The surface that this nanobody covered was built from short strands, the loops beside them and a neighboring helix. It offered exposed leucine, valine and tyrosine side chains, glycines that left the backbone within reach, and a rim of charged residues. It belonged to a DUF2849 domain-containing protein from Hyphomicrobiales.

The target sequence was: MKRDAKAAIPQVLTANDLHSGLVVFRTPAGEWSTHINAAEVVDTPEAAAVLTEAGAEDERRNLVVGAYLVNVKREEDAIVPLVLREAIRAAGGPTAGTSVALAHAPSVS

The starting nanobody was: QLQLVESGGGLVQAGGSMRLSCAASRNVPFYYEGWHRQAPGKQRELVAKILFGEISYADSVKGRFTISRDNTKNTVYLQMNSLKVEDTAVYYCAAVTEDERRLYWGQGTQVTVSS

The two are predicted to dock like this:
């Protein structure tokens, strides 16, 4: 069976904050958070397209740069990017091992 | 340390053309490359971008500006045609690296369009 799956791989929208340069994720409230676990997760092509356009609008409003979708999975209560370099960036880059691991945070920070 | 260096700015008459260049100090992959501008007393705004190879423009510059990349020179260009006084600003290039997802800014180049 080769039909496109109804349940597309879950995705979140990430970008860099225009002023701080930090890695951020778009929340359901339409804000941008450094905590991936606060991100809106979309799992259909239609919802992903809506989220992508919302990100493009936020770029036009000079909030973020370089918005794009990242494939994720849920592990327990955490949102975890499927690609390792994205998981590392979501956890705050080089300092992730010395501070609270964002990818495993159980709730909204 | 990665550096972005803009060049090509200067004074130009309205209706004229100018090309800006943004050279990166290292040959690394970028998923985002963009031109932003800041007019006196205003916030920095997006002008044009390349995101995963897809190009887009701010409405105010569509049809007049063209962003392009020369991979052999590790350089991104902004060709600006039909310039207006409203295009006067400091133009900054921005790039985000694929591996680090770090945002880098150039120091800017002044474009002044006289009537």
């Amino acid at each position: 069976m080769k039909r496109d799956a109804k349940a597309a791989i879950p995705q979140v929208l990430t970008a860099n904050d225009l002023h701080s340069g930090l890695v951020v994720f778009r929340t359901p409230a339409g804000e941008w958070s450094t905590h991936i676990n606060a991100a809106e997760v979309v799992d259909t092509p239609e919802a992903a397209a809506v989220l992508t356009e919302a990100g493009a609008e936020d770029e036009r409003r000079n909030l973020v740069v370089g918005a794009y979708l990242v494939n994720v999975k849920r592990e327990e209560d955490a949102i975890v990017p499927l690609v390792l370099r994205e998981a590392i960036r979501a956890a705050g880059g080089p300092t992730a091992g010395t501070s609270v691991a964002l990818a495993h945070a159980p709730s909204v920070s | 340390q990665l550096q972005l260096v803009e060049s090509g700015g200067g004074l130009v008459q309205a209706g004229g053309s100018m090309r800006l260049s943004c050279a990166a100090s290292r040959n690394v992959p970028f998923y985002y490359e963009g031109w932003h501008r800041q007019a006196p007393g205003k916030q920095r705004e997006l002008v044009a971008k390349i995101l995963f190879g897809e190009i887009s423009y701010a409405d105010s510059v569509k049809g007049r500006f063209t962003i392009s990349r020369d991979n052999t020179k590790n350089t991104v260009y902004l060709q600006m045609n039909s310039l207006k006084v409203e295009d006067t600003a400091v133009y900054y290039c921005a790039a985000v690296t694929e591996d680090e997802r770090r945002l880098y800014w150039g120091q800017g180049t002044q474009v002044t369009v006289s009537s």

All structures here were computed, and every effect on binding was a prediction drawn from the modelled interface, with nothing measured. Residues were numbered sequentially along each chain, without an antibody numbering scheme.

At the start, the binder's CDR1 set Tyr31 against target Asn16 and Tyr68, and Tyr32 against target Val65 and Gly66. In CDR2, Lys49 formed a salt bridge with target Glu59, while Leu51 and Phe52 rested on target Gly66 and Tyr68, respectively. CDR3 gathered Val96, Arg101 and Leu103 around target Asn16, and framework Trp105 covered target Leu18.

The first variant, L51I/L103V, was expected to hurt binding. Binder Ile51 added a contact with target Tyr68, but the shorter Val103 kept only target Val65, losing Asn16 and Gly21, and the pose shifted. The starting design remained the current lead.

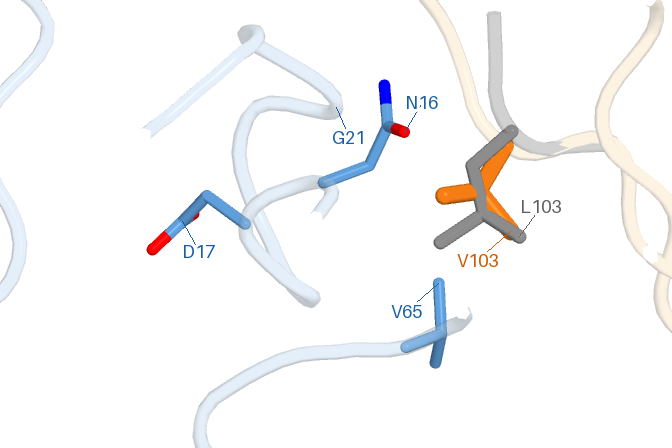
L103V is shown near target Asn16, Gly21 and Val65, with the old binder laid onto the new pose, the old side chain gray, the new one orange and target residues blue. Throughout, dashed lines are the polar contacts of just the one model drawn; the text goes by what most predictions agree on, which may be fewer bonds.

Y31K/R101K was predicted to be damaging. Binder Tyr31 had hydrogen-bonded to target Asn16, and binder Arg101 had paired with target Glu86. The variant could not be placed reliably, so what the lysines did instead was unknown.

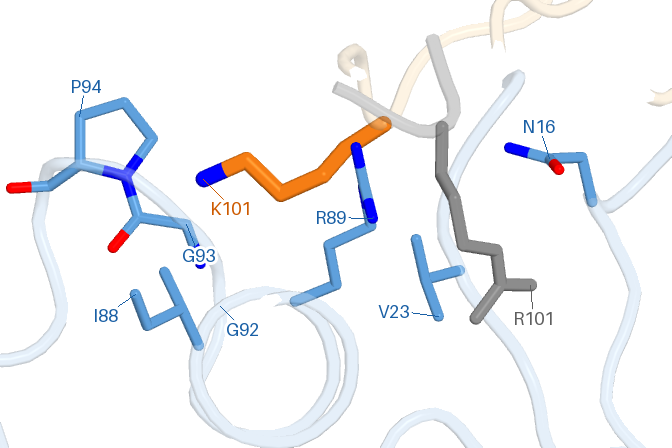
R101K is shown near target Asn16, Ile88 and Arg89, with the variant laid onto the earlier design's pose.

Y31P/E100T was expected to help, and it became the current lead. Neither new residue held a steady contact, so the tyrosine's interactions appeared dispensable. Elsewhere, binder Glu98 met target Arg85, binder Arg102 hydrogen-bonded to the backbone of target Ser20, and binder Arg101 no longer held its charge close to that of target Arg89. The benefit may have come indirectly, through a resettling of CDR3.

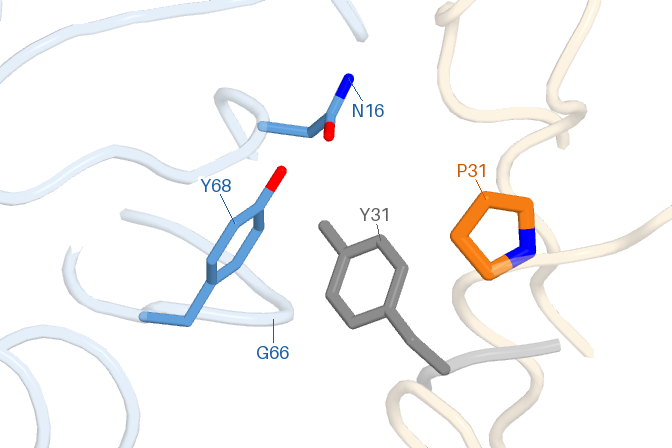
Y31P is shown beside target Asn16, Gly66 and Tyr68.

Against this new lead, V96Q/R101S was predicted to be damaging. Binder Gln96 replaced packing against target Asn16 with a hydrogen bond. The short Ser101 lost target Ile88, and binder Leu103 came away from target Leu18, suggesting that the polar gain did not repay the lost nonpolar contact.

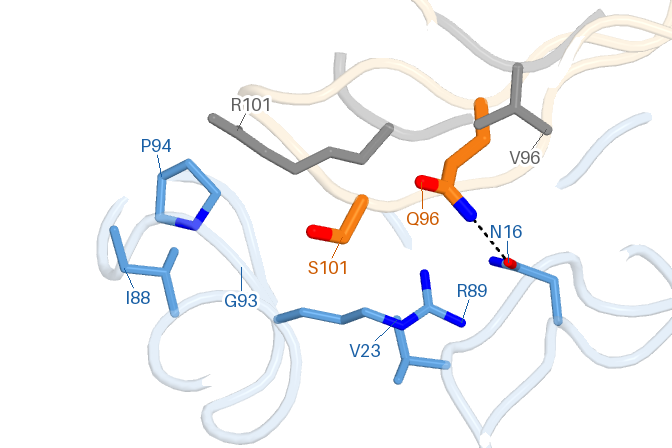
V96Q/R101S is shown with target Asn16, Ile88 and Arg89.

F52L/V96I was expected to hurt badly. In the current lead, binder Phe52 lay on target Tyr68 and binder Val96 on target Asn16. Although both mutations kept the side chains hydrophobic, no dependable binding arrangement emerged to explain the result.

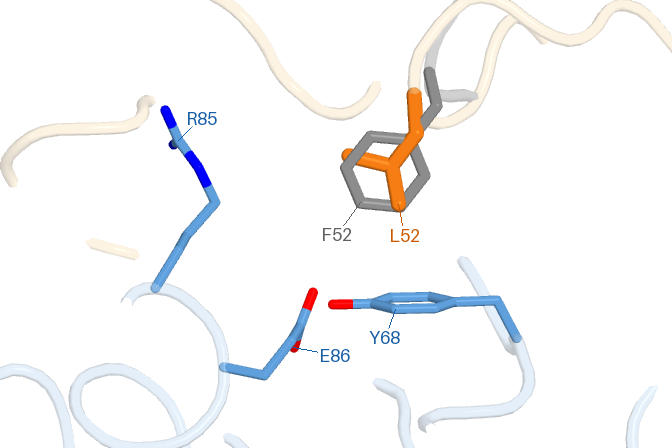
F52L is shown near target Tyr68, Arg85 and Glu86.

For F52P/R101Q, the predicted effect was damaging. Binder Gln101 gained hydrogen bonds to target Arg89 but left Ile88. In CDR2, Pro52 gave up target Tyr68 and Leu51 lost target Gly66, so new hydrogen bonds again came with a loss of packing.

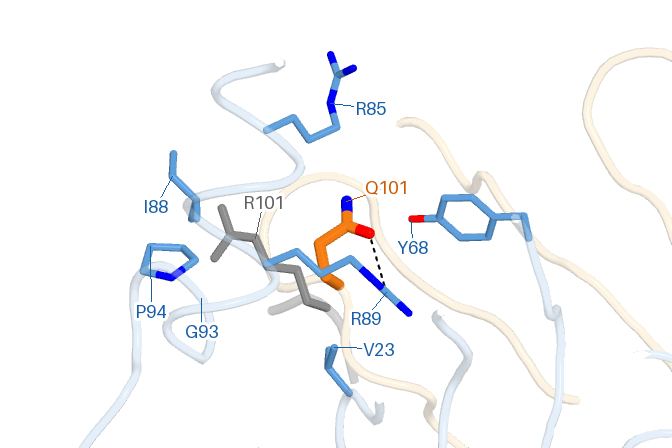
R101Q is shown among target Arg85, Ile88 and Arg89.

L51I/D99E was predicted to be severely damaging. Binder Ile51 touched target Gly66 and Tyr68 just as leucine had. In CDR3, position 99 lost a glancing contact with target Pro94, and Arg102 lost its bond to target Ser20. These small changes hardly explained so large a setback.

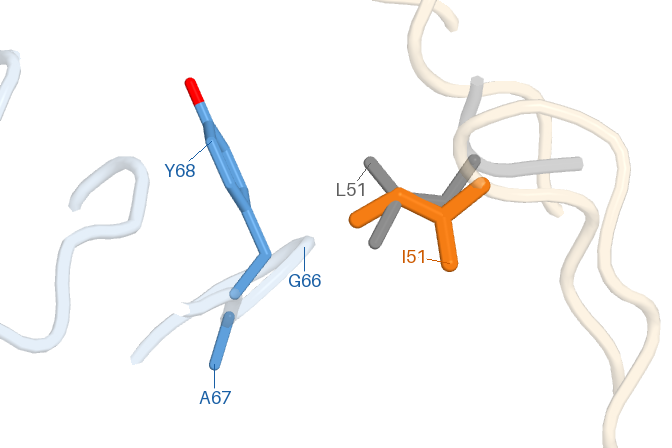
L51I is shown against target Gly66, Ala67 and Tyr68.

F52W/T97S was predicted to be advantageous, and both mutations were carried forward. Binder Trp52 kept the contact with target Tyr68 and also reached Arg85, while CDR3 position 97 had no steady contact before or after. A broad indole ring suits both aromatic and arginine neighbors, which offered a plausible reason, though the tryptophan was never tested alone.

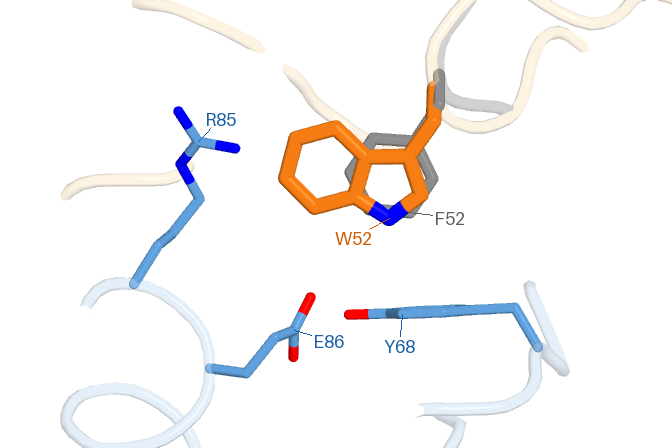
F52W is shown with target Tyr68, Arg85 and Glu86.

The variant L51M/W52L was expected to hurt considerably. Binder Met51 preserved the contacts with target Gly66 and Tyr68, but Leu52 reached only target Tyr68. Leucine was probably too small to span the distance to target Arg85.

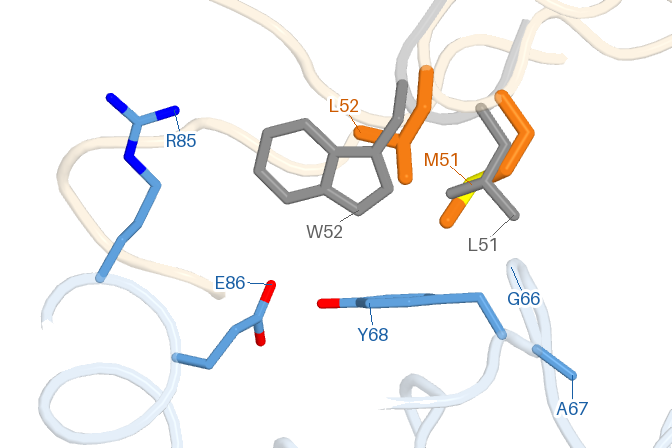
L51M/W52L is shown beside target Gly66, Tyr68 and Arg85.

Heavy damage was predicted for R101Q/L103F. Binder Phe103 kept the leucine's contacts and added target Asn16. Binder Gln101 hydrogen-bonded to target Arg89 but lost Ile88 and the backbone of Gly93, and binder Arg102 released target Ser20. Touching more of the target at position 103 was evidently not enough.

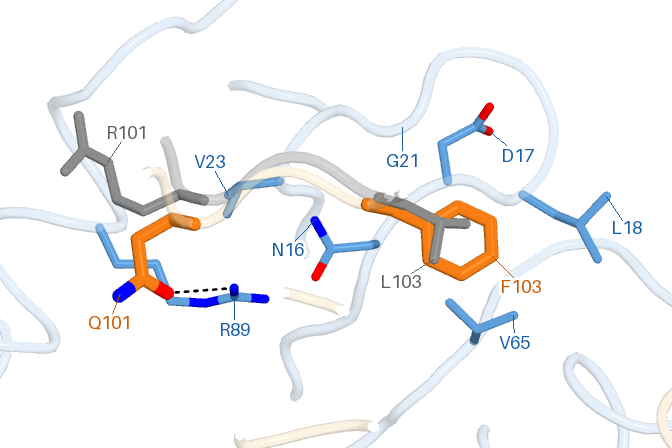
R101Q/L103F is shown with target Asn16, Leu18, Gly21, Val65 and Arg89.

E98D/R101K was expected to help, and this variant took over as the current lead. The shorter binder Asp98 lost a salt bridge and only grazed target Arg85. Binder Lys101 kept the backbone hydrogen bond to target Asn16 and the packing on Ile88 and Arg89, but not the bond to Gly93. Binder Leu103 gained target Asn16, while binder Arg102 lost target Ser20. The contacts alone did not explain the improvement.

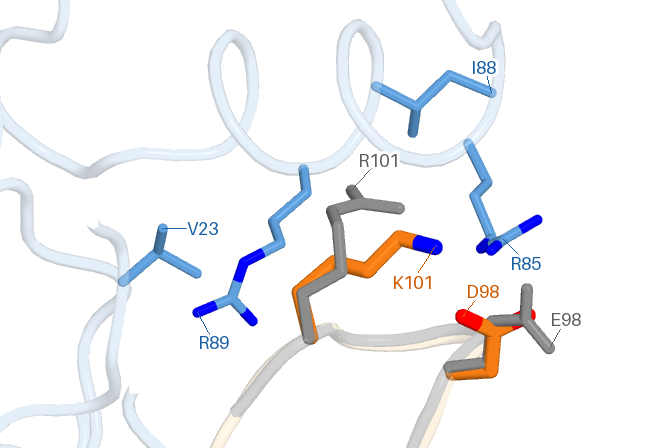
E98D/R101K is shown near target Arg85, Ile88 and Arg89, with the old binder laid onto the new pose.

Y32H/L103K was predicted to be highly damaging. Binder Tyr32 had covered target Val65 and Gly66, and binder Leu103 had nestled among target Asn16, Leu18, Gly21 and Val65. The variant found no convincing placement, perhaps in part because a charged lysine suited that largely nonpolar patch poorly.

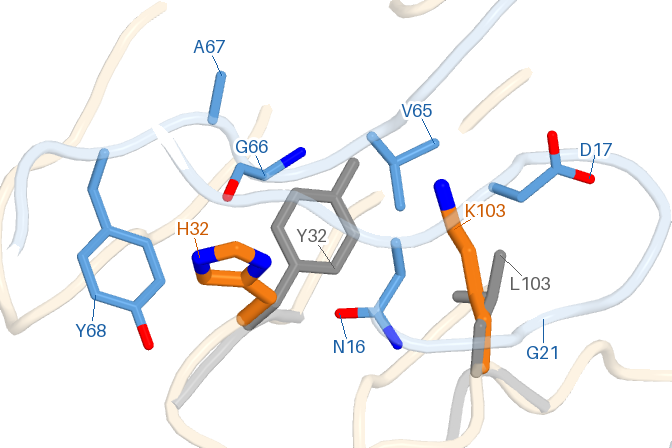
Y32H/L103K is shown near target Asn16, Gly21, Val65 and Gly66, with the variant laid onto the earlier design's pose.

R102L/L103V was expected to hurt a great deal. Binder position 102 left target Leu22 and merely brushed Asn16 and Gly21. Binder Val103 fell short of target Leu18, and framework Trp105 lost its hydrogen bond to that residue's backbone, which suggested a looser hold on this target loop.

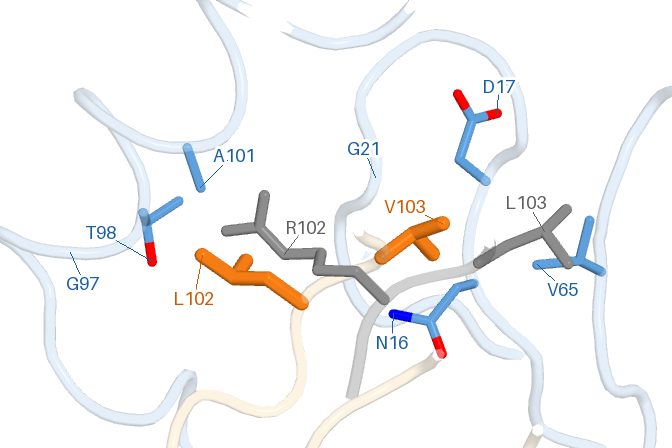
R102L/L103V is shown with target Asn16, Asp17, Gly21 and Val65.

W52D/R102H was predicted to be damaging. Binder Asp52 formed a salt bridge with target Arg85 but abandoned Tyr68, and binder His102 moved from target Leu22 to a hydrogen bond with the backbone of Gly21. The new polar interactions seemed a poor exchange for the old packing.

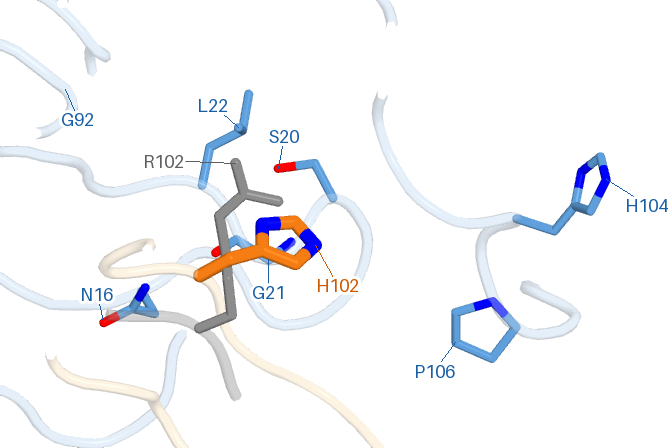
R102H is shown near target Ser20, Gly21 and Leu22.

With K49H/L103N, the expected damage was large. The nanobody adopted a different pose, in which His49 lay on target Pro94 and Asn103 on target Ala90 and Ala91. The salt bridge to target Glu59 and the leucine's hydrophobic seat were both gone, and either loss could have driven the move.

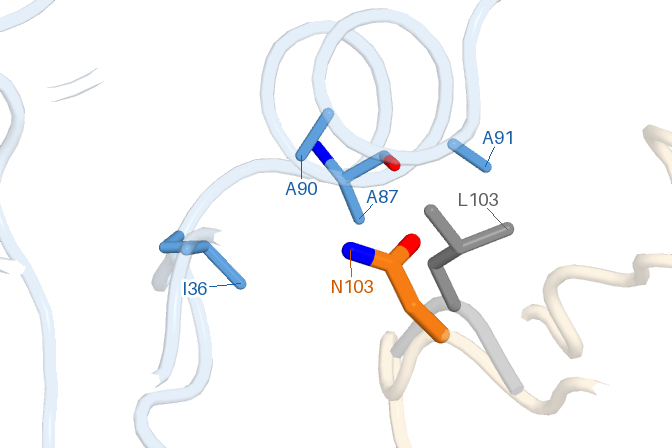
L103N is shown near target Ala87, Ala90 and Ala91, with the old binder laid onto the new pose.

L51I/V96I was predicted to be strongly damaging. Binder position 51 still met target Gly66 and Tyr68, and position 96 still met target Asn16, so the contacts gave no explanation. Altered branching or extra bulk may have spoiled a close fit.

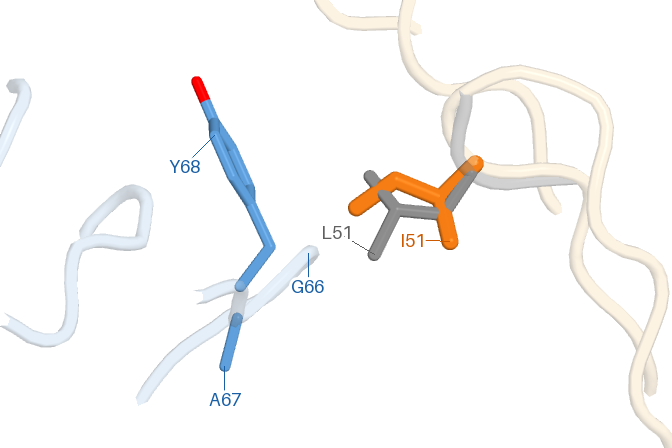
L51I is shown beside target Gly66, Ala67 and Tyr68.

The pair L51I/K101R was expected to hurt sharply. Both binder positions kept their partners, and binder Asp98 even gained packing against target Arg85. The cause was unclear, although Ile51 had also been present in other unfavorable variants.

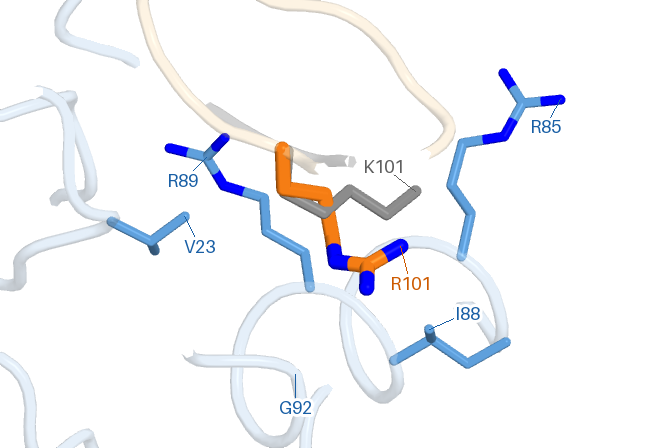
K101R is shown among target Val23, Arg85, Ile88 and Arg89.

K101Y/L103S was predicted to be very damaging. Binder Tyr101 reproduced the lysine's contacts, but Ser103 kept only the backbone-to-backbone hydrogen bond with target Gly21. The pose shifted, bringing binder Asp98 onto target Arg85 and binder Trp105 onto target Val65, which apparently did not make up for the leucine's lost packing.

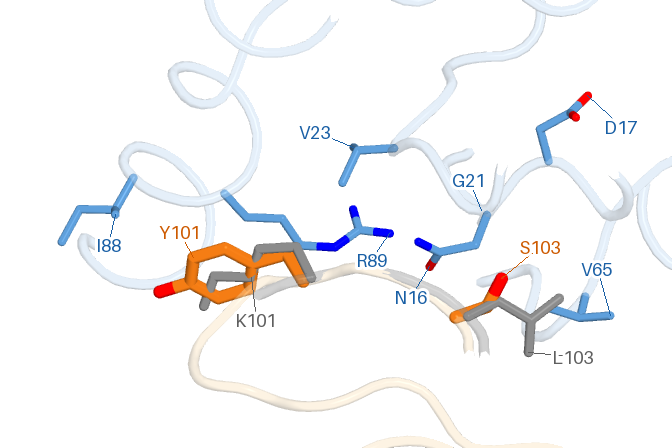
K101Y/L103S is shown with target Gly21, Val65, Ile88 and Arg89.

Y32F/V96Y was expected to hurt greatly. The pose changed, with binder Tyr96 leaving target Asn16 for Val65 and Gly66, where binder Tyr32 had been, and Phe32 settling on target Leu18 and Val65. The ring at position 96 may have been too large for the valine's space.

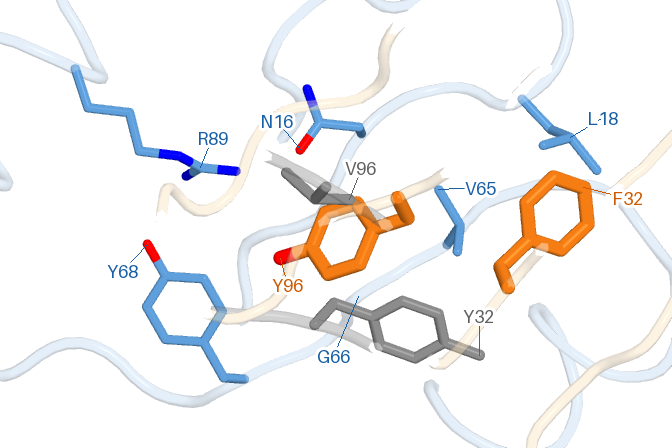
Y32F/V96Y is shown near target Asn16, Leu18, Val65 and Gly66.

The best design overall therefore carried Y31P/F52W/T97S/E98D/E100T/R101K. Its interface was modelled with confidence, and it was predicted to be a large improvement on the starting nanobody.

Its sequence was: QLQLVESGGGLVQAGGSMRLSCAASRNVPFPYEGWHRQAPGKQRELVAKILWGEISYADSVKGRFTISRDNTKNTVYLQMNSLKVEDTAVYYCAAVSDDTKRLYWGQGTQVTVSS

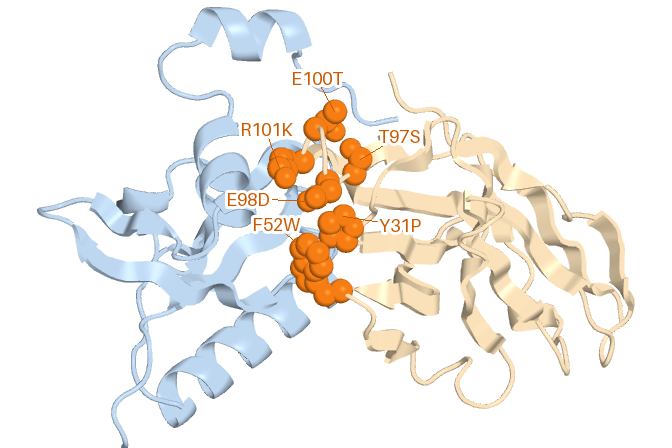
The whole final complex is shown with the target pale blue, the binder pale orange and the side chains that differ from the start as orange spheres.

So what did this target want from a binder? Mutations always came in pairs, so each preference was an inference. The predictions favored leucine at binder position 103, fitted among target Asn16, Leu18, Gly21 and Val65, with framework Trp105 also holding target Leu18. They favored a large aromatic at binder position 52, where tryptophan spanned target Tyr68 and Arg85. At binder position 101 they favored a long side chain, lysine in the best design and arginine in earlier leads, lying along target Ile88 and Arg89 while its backbone bonded to Asn16.

Around these, the favored binder kept Tyr32 over target Val65 and Gly66, Lys49 opposite target Glu59, Leu51 on target Gly66 and Tyr68, a compact Val96 against target Asn16, and Arg102 on target Leu22. It needed no aromatic ring at position 31. The predictions argued against smaller, polar or aromatic replacements for binder Leu103, against losing the ring at 52 or enlarging 96, and against even conservative swaps at 51. They also disfavored variants that gained a hydrogen bond or salt bridge while giving up close packing.